User: The target is an EfeO-type cupredoxin-like domain-containing protein from Alphaproteobacteria: MLYFMICALAAALPAYAGGFVEVDLIIKDHKFHPETLKLPAGKKIRITVHNQDSTIEEFESIDLKREKIVLGNSKARVILAPLKPGTYKFFGEFHEETAQGKIVVEQETGKDV

The starting binder is a nanobody: EVQLVESGGGLVKPGGSLRLSCAASGRISSDLKMAWFRQAPGKEREFVSAILTEGATKYADSVKGRFTISRDNAKNSLYLQMNSLRAEDTAVYYCAAILRFAPARRPENYAYWGQGTLVTVSS

Predicted structure:
């Protein structure tokens, strides 16, 4: 329990545990929450997609070249290689009109140190 | 290149059944989304059903519970079992395929199309 609380806290510490930046994405009411994920550039990312709806969904993105079915009331993981700064759109194949989102990748600032 | 050929259309009475087949030449691996579309006289081509790269299926609301899409990768074939047919199902039925990552309901995303097979539901 304590390790999960630490992983849920501020962005940097949980990321170090597996060499991945860990992030959660929720599907509820046929929408992604949050609709915008802010993630660091140059890091491997593991997204755990939690489907809290009873209906099937599919996380899908042309920009990321990823697709993953997420069964109702279940979860799935999406692994991303390190990304350059930019915006990467994704959608839900089964509820395209409501299930929309994006990942905004920003360069970590090391210049000001 | 993928070539798609539909078969199994014909005349059937309301309440009847038909099974459409789509034979593919070339590669129809799990990397393709495959779909059935239909076009009634004087109407736009509309989505009927799709099978996604991971095997999940989608249906237009008008055919849910009556139509079943399936794929046999060993035979390079897509099927549409149509039950409880209605006059409104009269159309030319098209098999289509696209590569992954594009929305399956939109006909403009499909790169490969068959010639179509006519289904007529009439007394």
């Amino acid at each position: 329990m304590l390790y999960f609380m630490i992983c849920a806290l501020a962005a940097a510490l949980p990321a170090y545990a597996g060499g991945f930046v860990e992030v959660d994405l929720i599907i509820k009411d046929h929408k992604f929450h949050p609709e915008t994920l802010k993630l660091p550039a140059g890091k491997k990312i593991r997204i755990t997609v939690h489907n809290q709806d009873s209906t099937i969904e599919e996380f899908e993105s042309i920009d990321l070249k990823r697709e993953k079915i997420v069964l109702g009331n279940s979860k799935a993981r999406v692994i991303l290689a390190p990304l350059k700064p930019g915006t990467y759109k994704f959608f839900g194949e089964f509820h395209e009109e409501t299930a929309q989102g994006k990942i905004v990748v920003e360069q970590e600032t090391g210049k000001d140190v | 290149e993928v070539q798609l050929v539909e078969s199994g259309g014909g005349l059937v009475k309301p309440g009847g059944s038909l099974r459409l087949s789509c034979a593919a030449s070339g590669r129809i691996s799990s990397d393709l989304k495959m779909a059935w579309f239909r076009q009634a006289p004087g109407k736009e081509r509309e989505f009927v059903s799709a099978i996604l790269t991971e095997g999940a299926t989608k249906y237009a609301d008008s055919v849910k519970g009556r139509f079943t899409i399936s794929r046999d990768n060993a035979k390079n074939s897509l099927y549409l079992q149509m039950n409880s047919l209605r006059a409104e199902d009269t159309a030319v039925y098209y098999c289509a395929a696209i590569l992954r990552f594009a929305p399956a309901r939109r006909p403009e995303n499909y790169a490969y199309w068959g010639q179509g097979t006519l289904v007529t539901v009439s007394s």

Where do they meet?

Advisor: The site spans target strands carrying E58, E60, K65 through I69, and F91, plus loops carrying I62, E93, F94 and E96. It mixes many charges with small hydrophobic patches, and all three binder CDR loops reach it. Numbering is sequential along each chain, with no antibody scheme. Every structure and binding effect described here comes from a prediction model, not a laboratory experiment.

User: Taking the best design so far as the reference, what does R100→Y + A104→G do?

Advisor: In CDR3, R100 forms a salt bridge with target E67, and the backbone of A104 hydrogen-bonds to target E93. The candidate ranks worse and has no reliable pose. Tyrosine removes a charge and glycine may loosen the loop, but their effects cannot be separated.

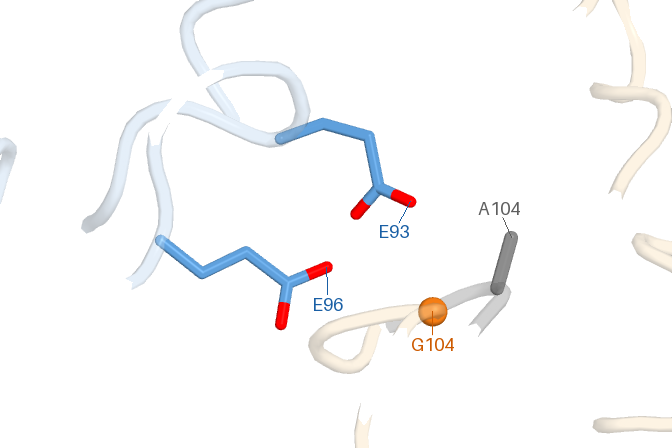
Binder A104→G near target E93 and E96, with the old side chain gray, the new one orange and target residues blue. The close-ups each come from a single predicted structure, whose polar contacts are dashed; the text follows the consensus of the predictions, so the two can differ.

User: What about A56→L + F101→T?

Advisor: A56 in CDR2 touches target F94. F101 in CDR3 lies against target I62, K65, R66 and E67, its backbone bonded to target E60. This pair is inferior by the score, and its placement is uncertain. Threonine may cover too little of that surface, or leucine may crowd its neighbors.

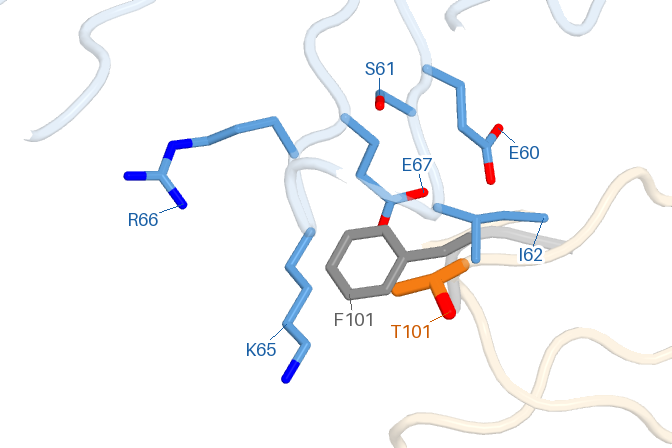
Binder F101→T beside target I62, K65, R66 and E67.

User: And K33→R + E54→D?

Advisor: K33 in CDR1 makes salt bridges to target E60 and E93. E54 in CDR2 touches target I69, near the like charge of target E58. The result ranks worse, with no dependable pose. Both substitutions preserve charge, so side-chain length or shape probably matters at one position or both.

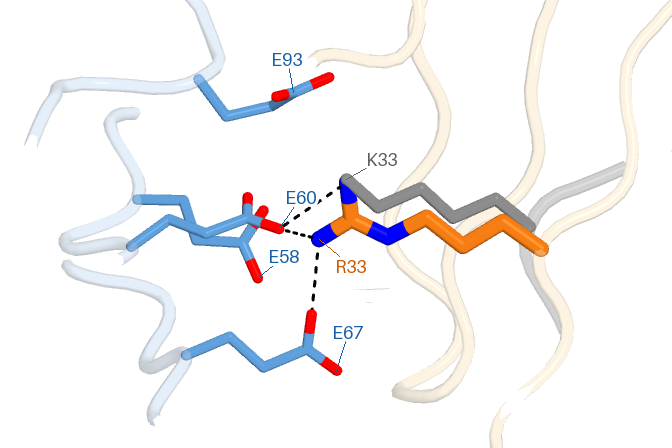
Binder K33→R among target E58, E60, E67 and E93.

User: How does L52→N + R100→Y fare?

Advisor: L52 in CDR2 rests on target E93 and F94, while binder R100 pairs with target E67. By the score, the candidate is inferior. Its contacts cannot be read with confidence. Polar asparagine may suit the target's phenyl ring poorly, though R100→Y could also be responsible.

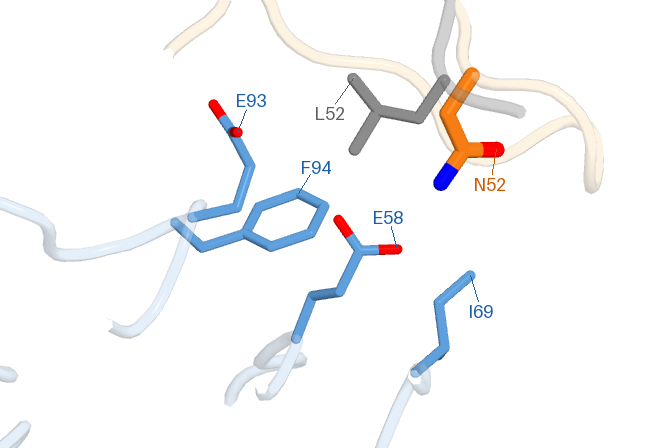
Binder L52→N, laid onto the reference pose, near target E58, I69, E93 and F94.

User: What happens with P103→S + A104→P?

Advisor: P103 in CDR3 sits against target F91 and E96, and binder A104 has its backbone bond to target E93. These substitutions rank worse and leave the binding mode unresolved. Proline has no amide hydrogen and restricts the backbone, so moving it along by one residue may disrupt that bond or reshape the loop.

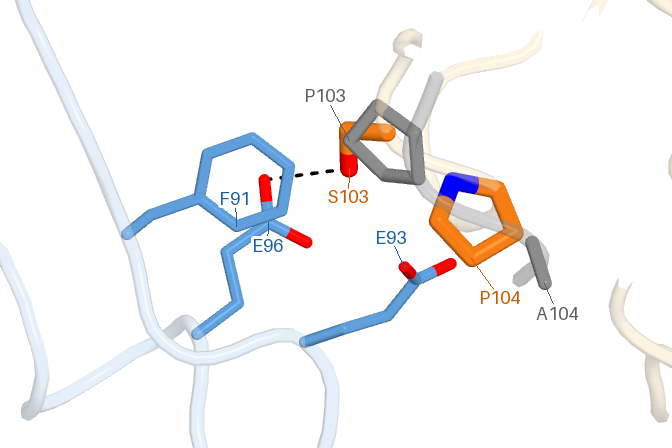
Binder P103→S + A104→P near target F91, E93 and E96.

User: And L52→Y + P103→S?

Advisor: The leucine contacts target E93 and F94, and the proline contacts target F91 and E96. The candidate is inferior by the score, without a trustworthy pose. Tyrosine may be too bulky at position 52, but the serine's share is unknown.

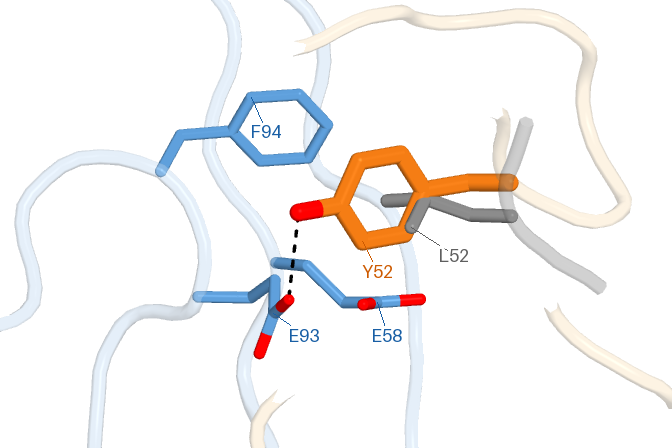
Binder L52→Y beside target E58, E93 and F94.

User: What does I28→T + L32→Y change?

Advisor: Neither of these CDR1 residues touches the target steadily. The ranking is about the same, so the starting design remains the reference. The new side chains make no lasting contact either, which may explain the tolerance.

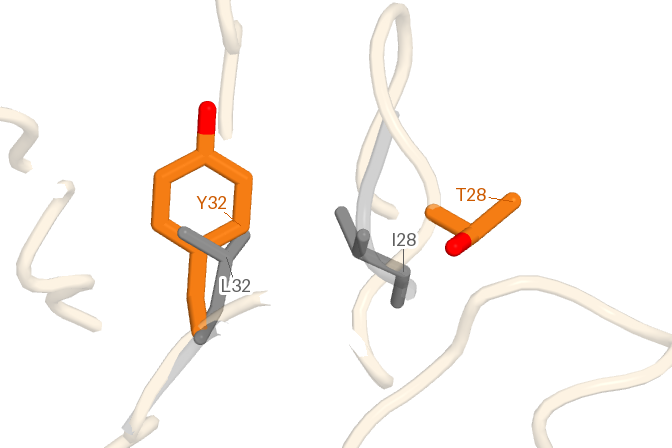
Binder I28→T + L32→Y, with the old binder laid onto the new pose and no target residue close enough to draw.

User: How about F101→R + P103→V?

Advisor: The phenylalanine covers target I62 and K65 through E67, and the proline meets target F91 and E96. This candidate ranks about level and is not kept. Binder R101 retains much of the packing and adds a salt bridge to target E67. Valine keeps proline's partners, and binder R105 gains a salt bridge to target E96. Arginine's long chain seems able to stand in for the ring, but the added charge pairs bring no net advantage.

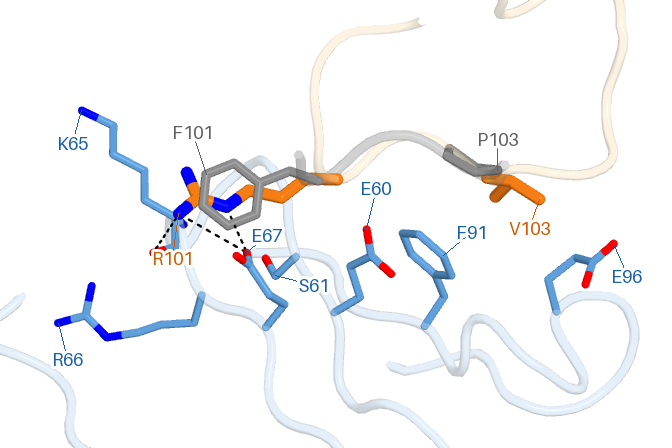
Binder F101→R + P103→V with target E60, K65, E67, F91 and E96.

User: And F101→R + R106→Y?

Advisor: Binder F101 occupies the patch around target I62, while R106 in CDR3 only grazes target E96. The ranking is essentially unchanged, and the reference stays. The tyrosine lies against target E96, and binder R105 pairs with target E96 and E97. Binder R101 bridges to target E67 while binder R100 loses that contact, suggesting that one arginine merely displaces the other.

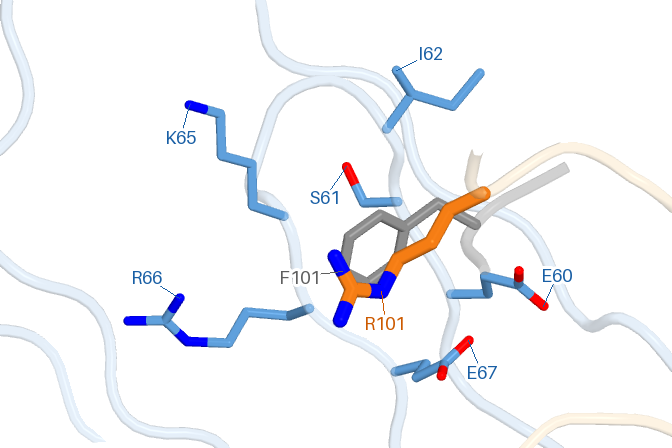
Binder F101→R near target I62, K65, R66 and E67.

User: What comes of R100→N + F101→H?

Advisor: Both old residues touch target E67, the arginine through a salt bridge and the ring as part of its wider patch. The candidate roughly ties and is set aside. Asparagine makes no steady contact, while histidine hydrogen-bonds to target E67 and touches target E60, K65 and R66. Binder T53, A56 and A102 gain packing on target E67, I69 and I62, respectively. The salt bridge therefore looks replaceable, and its loss alone may not explain the R100→Y candidates.

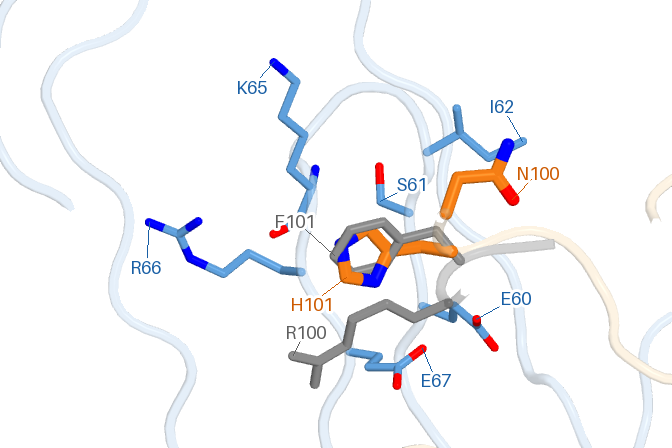
Binder R100→N + F101→H beside target E60, K65, R66 and E67.

User: What about F101→M + P103→D?

Advisor: These replace the ring beside target I62 and the proline against target F91 and E96. The pair ranks worse, and no convincing pose emerges. Aspartate may be repelled by target E96, although methionine could contribute too.

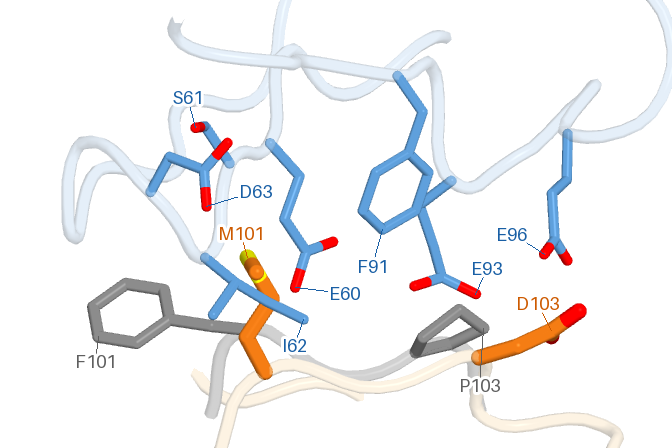
Binder F101→M + P103→D, laid onto the reference pose, near target E60, I62, F91, E93 and E96.

User: How does A102→V + P103→S do?

Advisor: A102 in CDR3 only brushes target E60 and E93, and binder P103 leans on target F91 and E96. This candidate is superior by the score and becomes the reference. Valine packs against target I62 and makes a backbone hydrogen bond to target E60. Serine still touches target F91 and now hydrogen-bonds to target E96, while binder K33 gains a salt bridge to target E67.

Either substitution may help seat the loop. Since P103→S also appears in two candidates that rank worse, its companion substitution seems to matter.

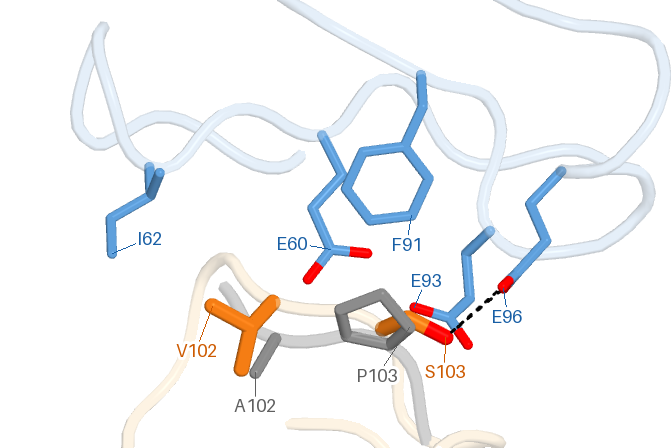
Binder A102→V + P103→S with target E60, I62, F91, E93 and E96.

User: What does R105→S do alone?

Advisor: R105 in CDR3 rests against target E96. The substitution ranks better and is carried forward. Serine hydrogen-bonds to that same glutamate. With only one change, the credit is clear, and the likely reason is that a short hydroxyl group fits here more readily than a long, flexible cation.

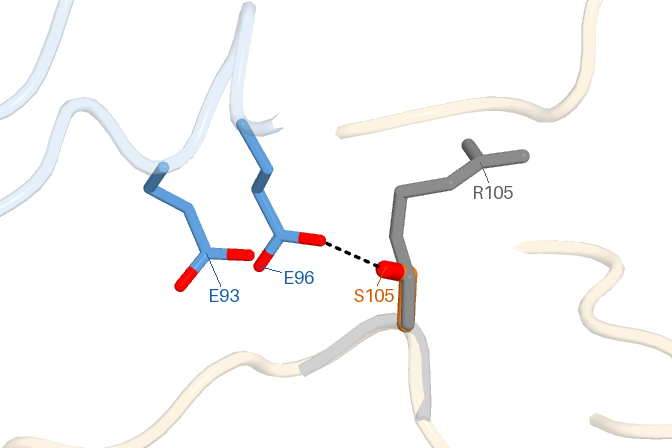
Binder R105→S near target E93 and E96.

User: And K58→H + V102→Y?

Advisor: K58 in CDR2 touches target F94 and holds target E93 by a salt bridge and a hydrogen bond to its backbone. Binder V102 contacts target E60 and I62. The outcome is about even, so neither substitution is kept. Histidine retains only target F94, tyrosine retains only target I62, and binder E54 loses a hydrogen bond to target I69. New packing by binder L52 on target E93 and binder R106 on target E96 may compensate, but the contacts do not fully explain the tie.

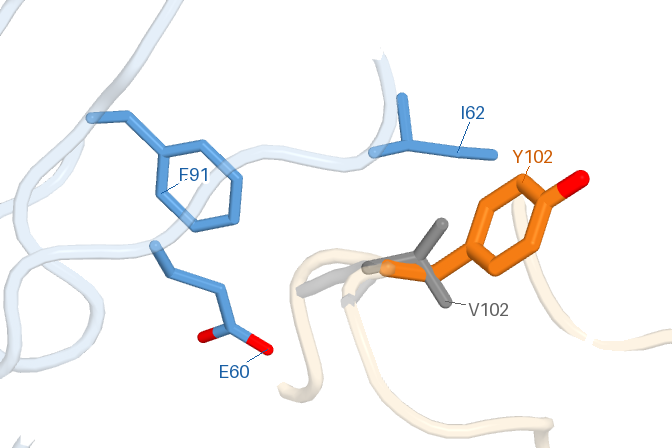
Binder V102→Y beside target E60, I62 and F91.

User: What happens with G55→D + F101→Y?

Advisor: G55 in CDR2 has no stable contact. Binder F101 covers its usual patch, now with backbone hydrogen bonds to target E60, I62 and E67. By the score the pair is superior, making it the new reference. Tyrosine preserves the packing and the bond to target I62, and adds a hydrogen bond to the backbone of target K65, though the other backbone bonds are not seen.

Aspartate makes no steady contact, but binder E54 no longer sits close to target E58, and binder T53 trades its hydrogen bond to target E67 for packing. The new hydroxyl, reduced repulsion or both could account for the gain.

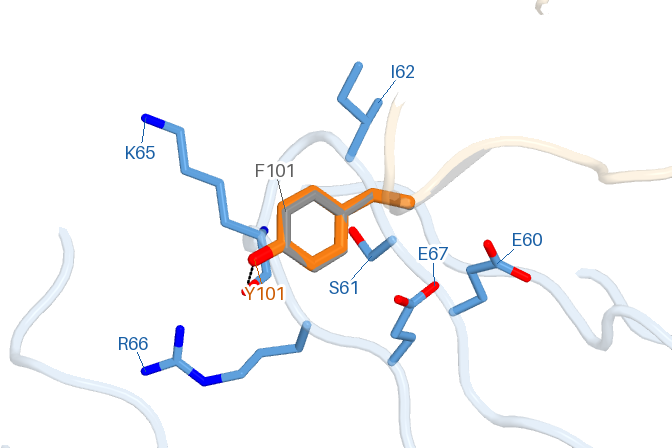
Binder F101→Y with target E60, I62, K65, R66 and E67.

User: How about I98→A + L99→K?

Advisor: Both lie in CDR3 without steady target contact. The candidate ranks better and is adopted. Neither new residue engages the target consistently, and binder V102 loses its packing on target I62, so the contacts do not explain the result. An effect on loop shape, or extra positive charge near an acidic surface, is possible.

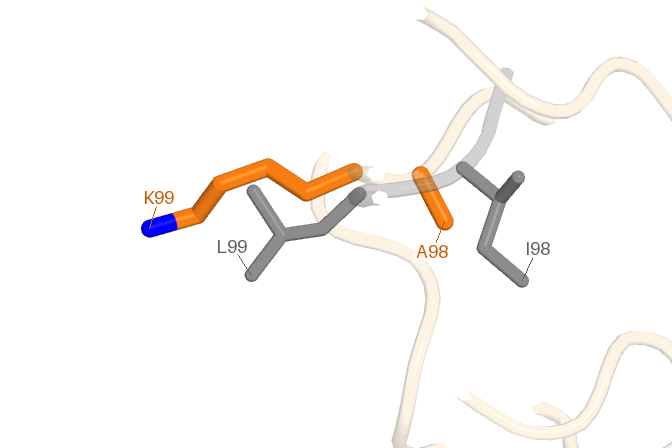
Binder I98→A + L99→K, with no target residue close enough to draw.

User: Which design is best overall?

Advisor: It carries G55→D + I98→A + L99→K + F101→Y + A102→V + P103→S + R105→S. It ranks far better than the start, and its interface is predicted with confidence.

Its sequence is: EVQLVESGGGLVKPGGSLRLSCAASGRISSDLKMAWFRQAPGKEREFVSAILTEDATKYADSVKGRFTISRDNAKNSLYLQMNSLRAEDTAVYYCAAAKRYVSASRPENYAYWGQGTLVTVSS

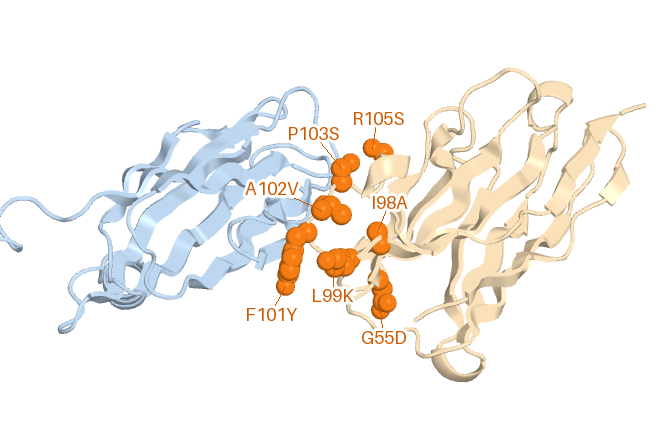
The whole final complex, with the target pale blue, the binder pale orange and side chains that differ from the start as orange spheres.

User: What does this target want from a binder?

Advisor: The predictions favor a CDR3 whose backbone hydrogen-bonds to target E60, E67 and E93. Binder position 101 suits a large side chain across target I62 and K65 through E67, with tyrosine in the best design and arginine or histidine tolerated in the pairs tried. Valine fits at binder 102, and serines at 103 and 105 offer hydroxyls to target E96.

Around that loop, the favored design puts positive charges against glutamates: binder K33 with target E60 and E93, binder K58 with target E93 and E96, binder R100 with target E67, and binder R106 with target E96. The last three appear replaceable. In CDR2, binder L52 covers target F94, binder T53 and A56 meet target I69, and binder E54 pairs with target K68.

The predictions disfavor candidates with asparagine or tyrosine at binder 52, tyrosine at 100, threonine or methionine at 101, aspartate at 103, glycine or proline at 104, or K33→R + E54→D. All these warnings come from paired substitutions, so individual blame is uncertain. Acidic as the site is, extra salt bridges alone are not expected to strengthen binding, and close fit with well-placed hydrogen bonds appears to count for more.